Antibody Fv substitutions against a phage DNA packaging protein

Target, a phage DNA packaging protein or one domain of it: MSMAVTGLITLEEAKAYLRIDGNEEDDLIARLIASSERLCLDTLRKEEPEETAAFKMAVLFSVAYLYEHREDADYHNLLLTLRSLLFGERKEAF

Starting antibody Fv: VH: EVQLQQSGAELVKPGASVKLSCKASGYTFTYYEMHWVKQRPGRGLEWIGRIDPELGNIKYNLKFKSKATLTVDKPSSTAYMQLSSLTSEDSAVYYCARGDYNPEISFDYWGQGTTLTVSS VL: QAVVTQESALTTSPGETVTLTCRSSTGAITVYHFVNWVQEKPRHLFTGLIGGTSNRLPGVPARFSGSLIGNKAALTITGAQTEDEAIYFCALLISTTHVFGGGTKLTVL

In silico complex, binder last:
Amino acid sequence: MSMAVTGLITLEEAKAYLRIDGNEEDDLIARLIASSERLCLDTLRKEEPEETAAFKMAVLFSVAYLYEHREDADYHNLLLTLRSLLFGERKEAF
Amino acid sequence: EVQLQQSGAELVKPGASVKLSCKASGYTFTYYEMHWVKQRPGRGLEWIGRIDPELGNIKYNLKFKSKATLTVDKPSSTAYMQLSSLTSEDSAVYYCARGDYNPEISFDYWGQGTTLTVSS
Amino acid sequence: QAVVTQESALTTSPGETVTLTCRSSTGAITVYHFVNWVQEKPRHLFTGLIGGTSNRLPGVPARFSGSLIGNKAALTITGAQTEDEAIYFCALLISTTHVFGGGTKLTVL
């Protein structure tokens, strides 16, 4: 069963990034991947992901943030941070 | 208390345009998205689209992309939906509904609905 | 076009447990679909109940719970009350589009 919106960030990649080696939180991490990919795609105003390092790192940043702050996450500031990460990378590519 | 106050009923002729409003209160307007939903008897609910007041991002249901235009006015905490080239198929009750920036949570608070009647 | 299907009507009694289901034509409903449940009472009174498939929204009575059961999403009312008589809609995010089910009319006798 697919656990990700785009498939660009796998459950295993997210677990490696978070340094988690058990399976007890797989459903939680899958939800965080899906939420983070949605936030990043909405920030980019795109329906499909760009397979860029910036996109993948923004998603992983969001997953890690939400994993650590799930009950007290500041989604407004997260969104603004993701905007900075995603558009800052694009400006630097010029 | 979160409240979404929608504009009053509209009776319009085919071919006209109408702009419906949704005034939000009781929360920080730019911290949430606004969705629009259409309800016709026997046809259930149809999602029209959503707008993000903070970033200005808009997503439309493809079915409504050429029919609806979503905007916001941040100073008045008001969301708008304009419907163009009206036909009898646009006669419905239209709702605004709030969504969280957490994408898992949509449609938490609803307006009272605006009835639109398109009659020749 | 994705179609989301719900029971058209269900009848229960006060104190009973009732479960409403939500099925997608595109396949199994997963945590990725971000299922929301909404209640419509007479005179177009809409209230959000559940978001994120299972998260009860603020102010919603504890008798309402959401879950995934098999390939479907479910709304369970444990100990139904007469004021729970209403129409219940599920909404799924499929790709970039929210799709509502046809709604279940719950009668509490």

The site was mostly helical. In the starting design, it centred on the target's stretches from Arg31 to Glu47 and from Tyr75 to Arg83, which mixed charged side chains with nonpolar ones. Binder residues carry the prefix H: for the heavy chain or L: for the light chain, and target residues have no prefix. Numbering is sequential along each chain and follows no antibody scheme.

All structures and changes in binding were computed, not measured. Each trial altered the running best, which at first was the starting design.

Trial 1. H:E104A replaced a CDR-H3 glutamate that formed a salt bridge with Arg31 and a hydrogen bond to Ser35. Carrying it, the Fv was predicted to be a far weaker binder than the running best, and the substitution was dropped. The variant could not be placed reliably on the target. Alanine has neither the charge nor the reach for these polar contacts, which probably explained the loss.

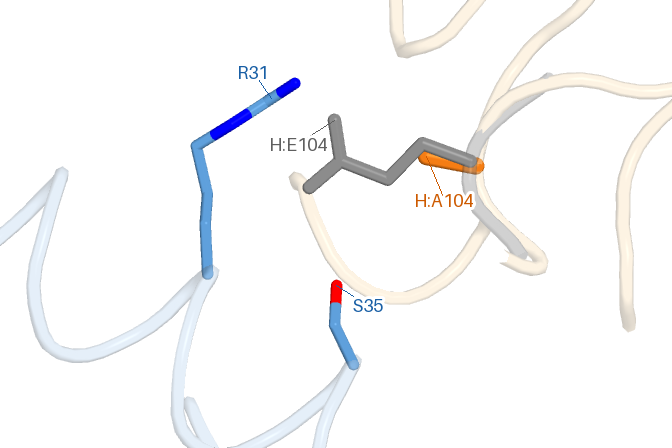
H:E104A laid onto the earlier pose, with the old side chain gray, the new one orange, and target residues Arg31 and Ser35 blue. The close-ups each come from a single predicted structure, whose polar contacts are dashed; the description keeps to bonds found in a majority of the models.

Trial 2. H:Y31L/H:P103L changed a CDR-H1 tyrosine resting on His76 and a CDR-H3 proline lying against Ser35, Arg38 and Leu39. In this variant, the modelled bond with the target was far weaker than in the running best, and neither substitution was kept. No dependable arrangement emerged. Losing the aromatic ring or the proline's restraint on its loop could have been responsible, but the trial did not separate them.

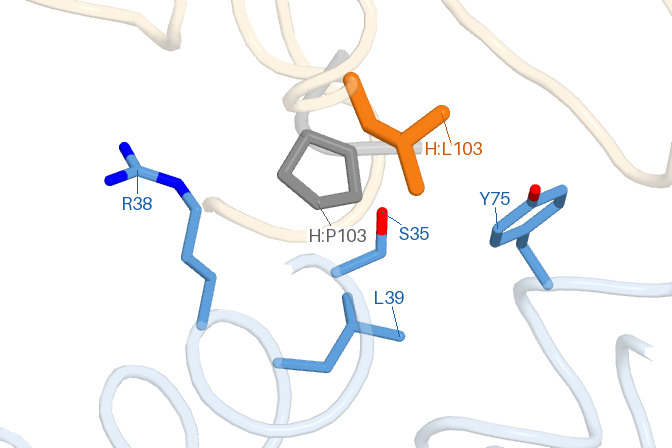
H:P103L with target residues Ser35, Arg38, Leu39 and Tyr75.

Trial 3. L:G52R put arginine in place of a CDR-L2 glycine that only grazed Arg31. The variant's predicted grip on the target loosened sharply, and glycine stayed. Its position on the target was uncertain. A long side chain may have found no room beside Arg31, and like charges may have added to the cost.

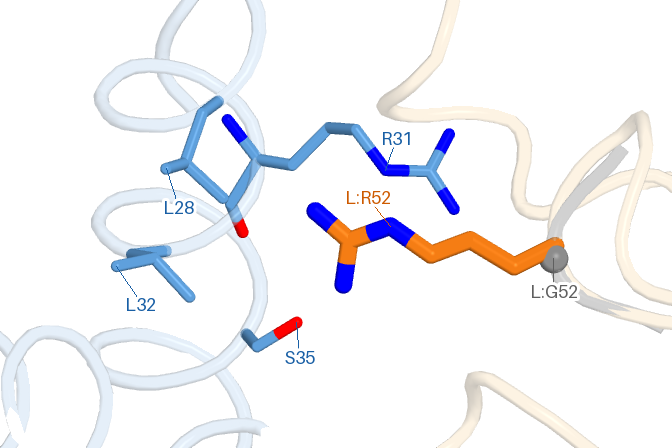
L:G52R laid onto the earlier pose, with target residues Leu28, Arg31, Leu32 and Ser35.

Trial 4. H:R50N/L:F34I altered a CDR-H2 arginine salt-bridged to Asp42 and a CDR-L1 phenylalanine covering Ala34 and Ser35. Carrying both, the Fv was expected to bind more weakly than the running best, and the pair was set aside. The new contacts could not be assigned with confidence. Asparagine lacks the charge for a salt bridge and isoleucine lacks a flat ring, so either or both may have mattered.

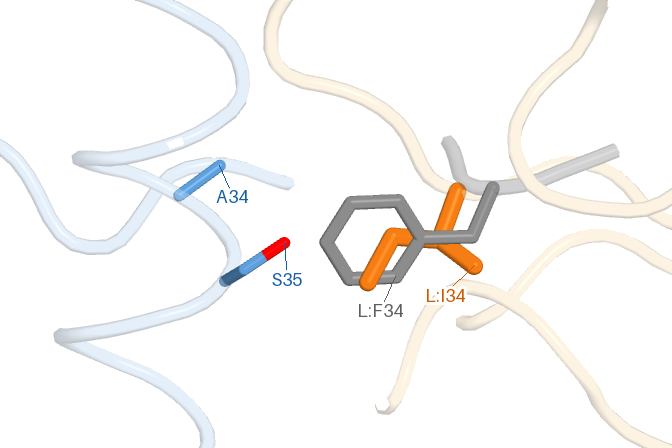
L:F34I with target residues Ala34 and Ser35.

Trial 5. L:T96H exchanged a CDR-L3 threonine that touched Glu47. In this variant, the computed bond with the target was about as strong as in the running best, which kept its threonine. The histidine still touched Glu47 and added a hydrogen bond to Arg38. A new hydrogen bond often only replaces one to water, which may be why it brought no clear gain.

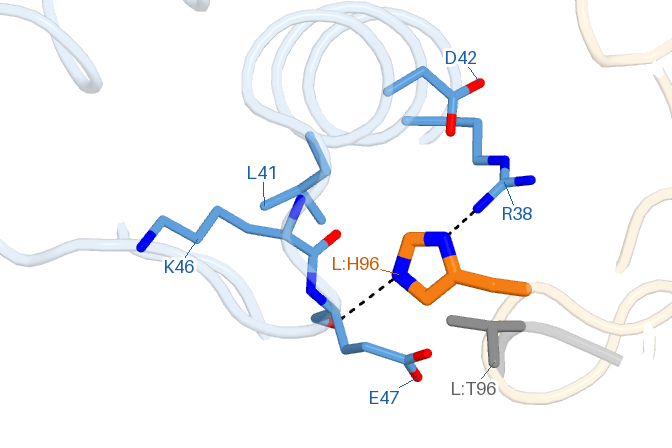
L:T96H with target residues Arg38, Leu41, Asp42, Lys46 and Glu47.

Trial 6. L:G52N gave the glycine at the edge of Arg31 a neutral, polar side chain. The variant's modelled grip loosened greatly, and it was discarded. It had no well-defined placement. Because asparagine is uncharged, repulsion could not account for both results here, and crowding or a need for glycine's backbone freedom seemed likelier.

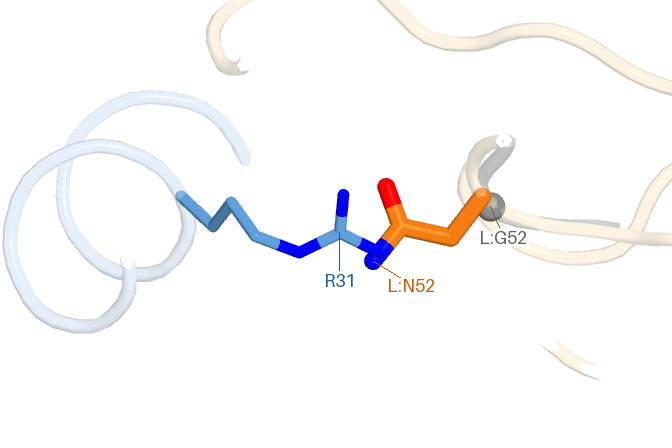
L:G52N laid onto the earlier pose, beside target residue Arg31.

Trial 7. H:E104F put an aromatic ring where glutamate had engaged Arg31 and Ser35. Carrying it, the Fv was predicted to bind far more weakly than the running best, so glutamate remained. No trustworthy model of the complex resulted. Small and large nonpolar residues had now fared alike, suggesting that the position depended on the carboxylate more than on filling space.

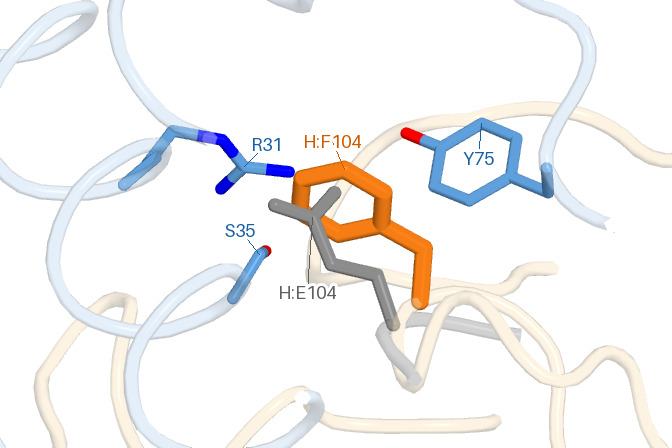
H:E104F laid onto the earlier pose, with target residues Arg31, Ser35 and Tyr75.

Trial 8. H:L55F enlarged a CDR-H2 leucine that sat against Leu79 and Arg83. In this variant, the predicted bond with the target was stronger, and it became the running best. The phenylalanine kept both contacts, reached Leu80 and made a backbone hydrogen bond to Arg45. Elsewhere, L:Val31 came against Asp27. The broader ring probably covered the target's leucine patch more fully.

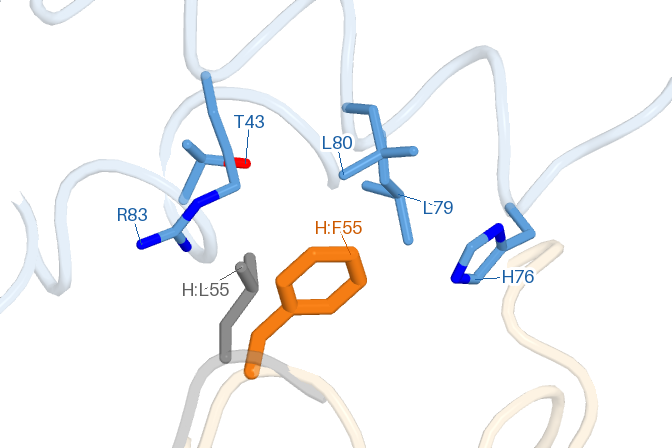
H:L55F with target residues Thr43, His76, Leu79, Leu80 and Arg83.

Trial 9. L:V31K placed lysine at the CDR-L1 valine that now touched Asp27. The variant's computed grip loosened markedly, and lysine was not adopted. Its contacts were left unresolved. Although lysine might have paired with Asp27, Arg31 lay one helical turn away and may have repelled it.

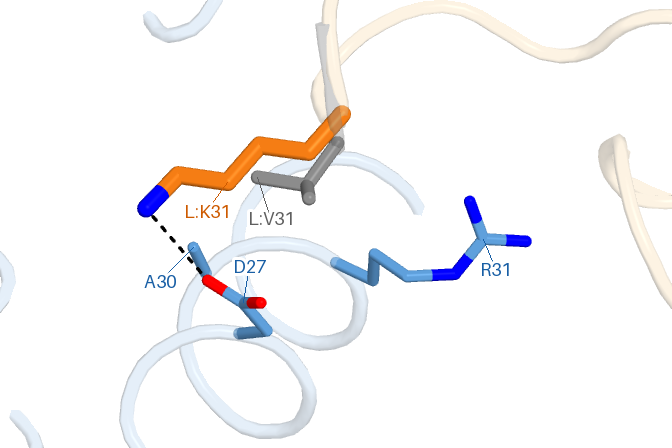
L:V31K with target residues Asp27, Ala30 and Arg31.

Trial 10. H:Y31D swapped the tyrosine on His76 for aspartate. Carrying it, the Fv was expected to be a far weaker binder than the running best, and tyrosine was retained. The variant could not be positioned with confidence. A short, charged side chain probably could not replace the ring's contact with histidine. This fitted trial 2, though it did not establish the cause there.

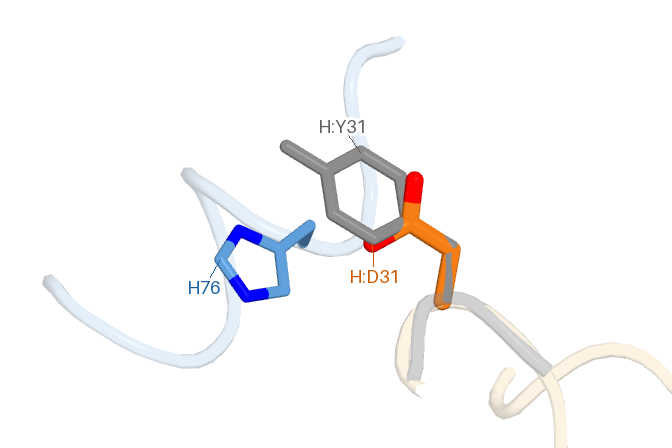
H:Y31D laid onto the earlier pose, beside target residue His76.

Trial 11. L:V31L lengthened the valine next to Asp27 while keeping it nonpolar. In this variant, the modelled bond with the target was stronger, and the substitution joined H:L55F in the running best. Leucine lay against both Asp27 and Arg31. L:Asn55 gained a hydrogen bond to Arg31 and H:Phe55 reached His76, while H:Glu104 lost its hydrogen bond to Ser35. Leucine likely offered extra reach along the helix without lysine's charge.

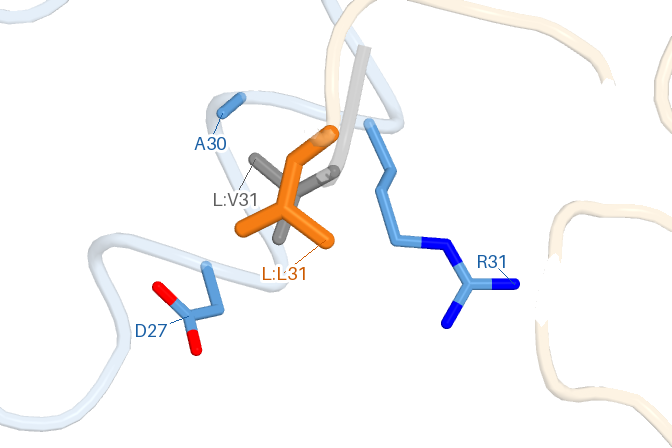
L:V31L with target residues Asp27, Ala30 and Arg31.

Trial 12. L:G52E introduced glutamate at the glycine, whose backbone by now formed a hydrogen bond to Arg31. The variant's predicted grip loosened severely, and the running best was unchanged. No reliable binding geometry was found. Even a charge complementary to Arg31 apparently could not offset the cost of a side chain here.

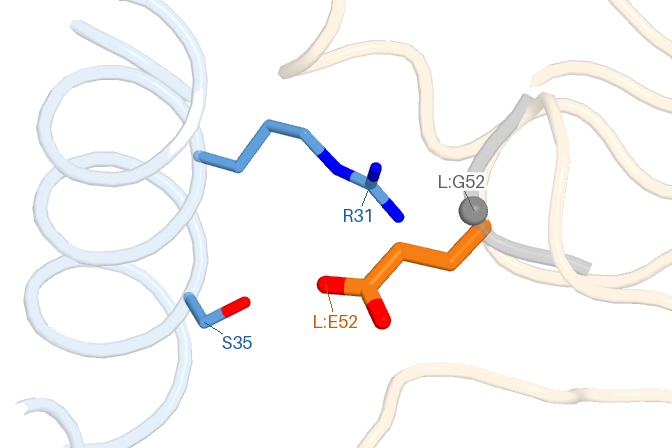
L:G52E laid onto the earlier pose, with target residues Arg31 and Ser35.

Trial 13. L:S95V/L:H98Y changed two CDR-L3 residues, a serine with a backbone hydrogen bond to Arg38 and a histidine with no lasting target contact. Carrying both, the Fv was predicted to be a stronger binder and became the running best. The valine lost that hydrogen bond and only brushed Ala4, Val5, Arg38 and Leu41, while the tyrosine made no consistent contact. Arg38 gained a salt bridge with H:Glu33, came close to the like-charged H:Arg50 and lost touch with H:Pro103. H:Asn57 traded its hydrogen bond to the Asp42 backbone for packing against that residue, and H:Phe55 left His76. The benefit may have come indirectly from the rearrangement around Arg38, but the contacts did not clearly explain it, and neither substitution could be credited alone.

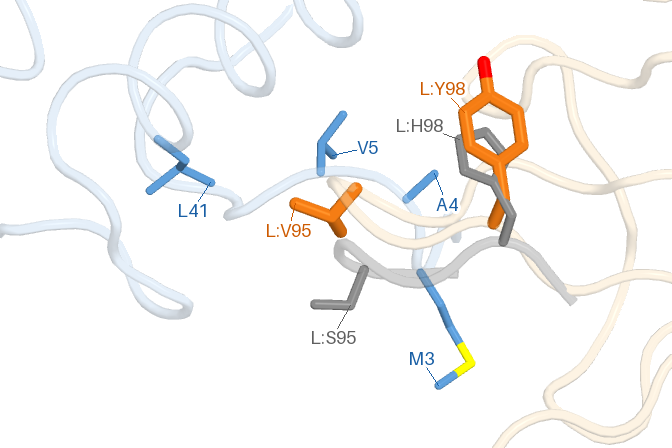
L:S95V/L:H98Y, with the old binder laid onto the new pose beside target residues Met3, Ala4, Val5 and Leu41.

Trial 14. L:G52D placed the shorter acid, aspartate, at the glycine bonded to Arg31. In this variant, the computed bond with the target was far weaker than in the running best, and it was dropped. The complex was poorly defined. Shortening the acid did not help, which again pointed to limited room or backbone shape.

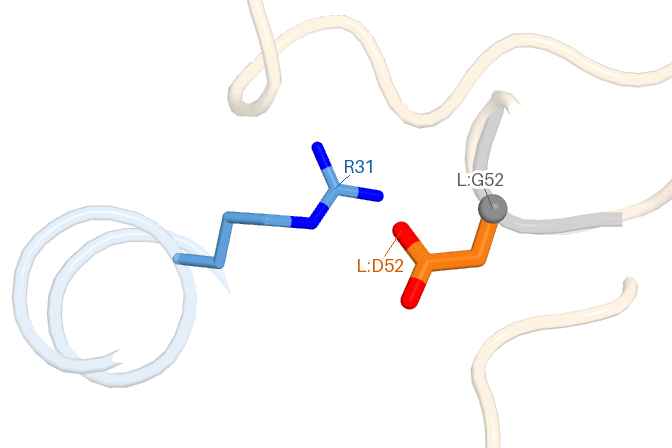
L:G52D laid onto the earlier pose, beside target residue Arg31.

Trial 15. L:T30Y replaced a CDR-L1 threonine hydrogen-bonded to Ser2. The variant's modelled grip loosened, and threonine stayed. Tyrosine found no stable partner on the target, and both L:Leu31 and L:His33 lost backbone hydrogen bonds to Arg31, although L:Tyr32 now touched it. H:Asn57 switched its hydrogen bond from Arg45 to Thr43. The small threonine had probably helped hold the loop's backbone in line with Arg31.

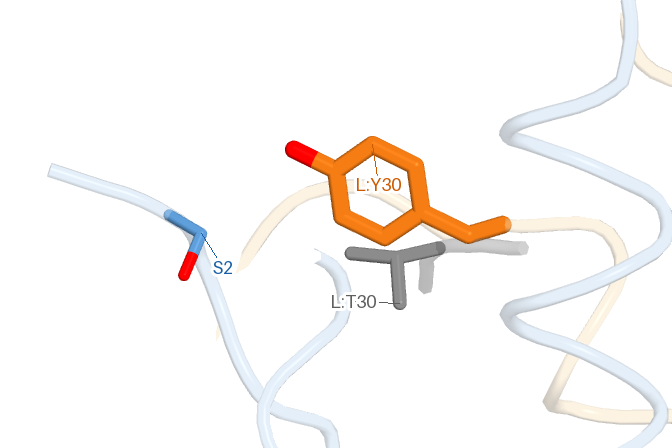
L:T30Y with target residue Ser2.

Trial 16. L:T96I altered the CDR-L3 threonine that now lay against Arg38 and Leu41. Carrying it, the Fv was expected to bind more weakly than the running best, and it was not kept. Isoleucine preserved both contacts and added Glu47, while L:Leu31 reached Ala30 and H:Asn57 lost its packing against Asp42. Since histidine had been tolerated in an earlier design, these largely charged surroundings may have preferred a polar side chain.

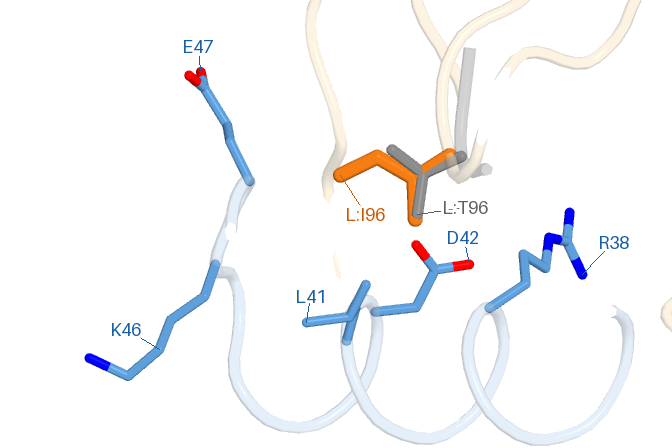
L:T96I with target residues Arg38, Leu41, Asp42, Lys46 and Glu47.

Trial 17. L:G52S added a small hydroxyl side chain to the glycine whose backbone met Arg31. In this variant, the predicted bond with the target was far weaker than in the running best, and glycine was kept. Its placement was unreliable. Serine fared like arginine, asparagine, glutamate and aspartate, suggesting that the position needed glycine's minimal size or its unusual backbone angles.

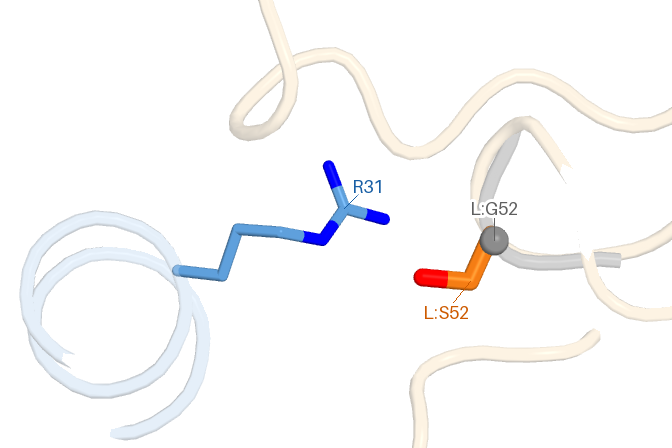
L:G52S laid onto the earlier pose, beside target residue Arg31.

The best design overall came from trial 13 and carried H:L55F/L:V31L/L:S95V/L:H98Y. It was predicted to bind far better than the starting design, and its interface was modelled with confidence.

Final sequence: VH: EVQLQQSGAELVKPGASVKLSCKASGYTFTYYEMHWVKQRPGRGLEWIGRIDPEFGNIKYNLKFKSKATLTVDKPSSTAYMQLSSLTSEDSAVYYCARGDYNPEISFDYWGQGTTLTVSS VL: QAVVTQESALTTSPGETVTLTCRSSTGAITLYHFVNWVQEKPRHLFTGLIGGTSNRLPGVPARFSGSLIGNKAALTITGAQTEDEAIYFCALLIVTTYVFGGGTKLTVL

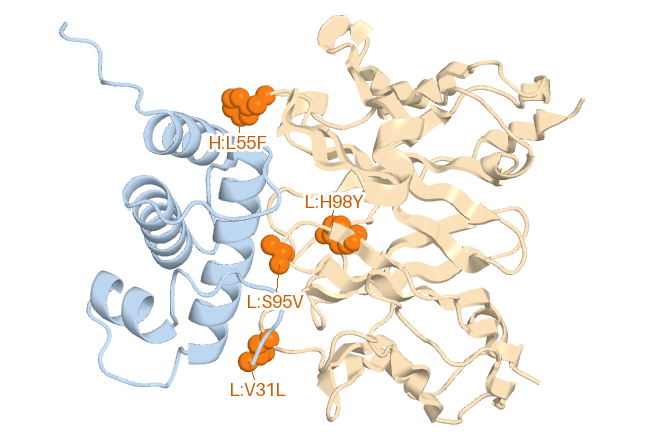
The whole final complex, with the target pale blue, the binder pale orange and the side chains that differ from the start as orange spheres.

The predictions favored a binder that closely surrounded Arg31, with an acid at H:104, glycine at L:52 and backbone hydrogen bonds from CDR-L1. In that loop they preferred a small, polar threonine at L:30 and a nonpolar leucine at L:31. Against the helix running from His76 to Arg83, they favored aromatic rings, with H:Tyr31 on the histidine and H:Phe55 across Leu79, Leu80 and Arg83.

The favored design also paired H:Glu33 with Arg38, H:Arg50 with Asp42 and H:Lys59 with Glu47, and laid L:Phe34, H:Tyr101 and H:Pro103 against the helices, although none of these was changed alone. L:Val95 and L:Tyr98 were supported only as a pair. The predictions argued against adding a side chain at L:52, removing the acid at H:104, or placing aspartate at H:31, lysine at L:31, a bulky ring at L:30 or isoleucine at L:96.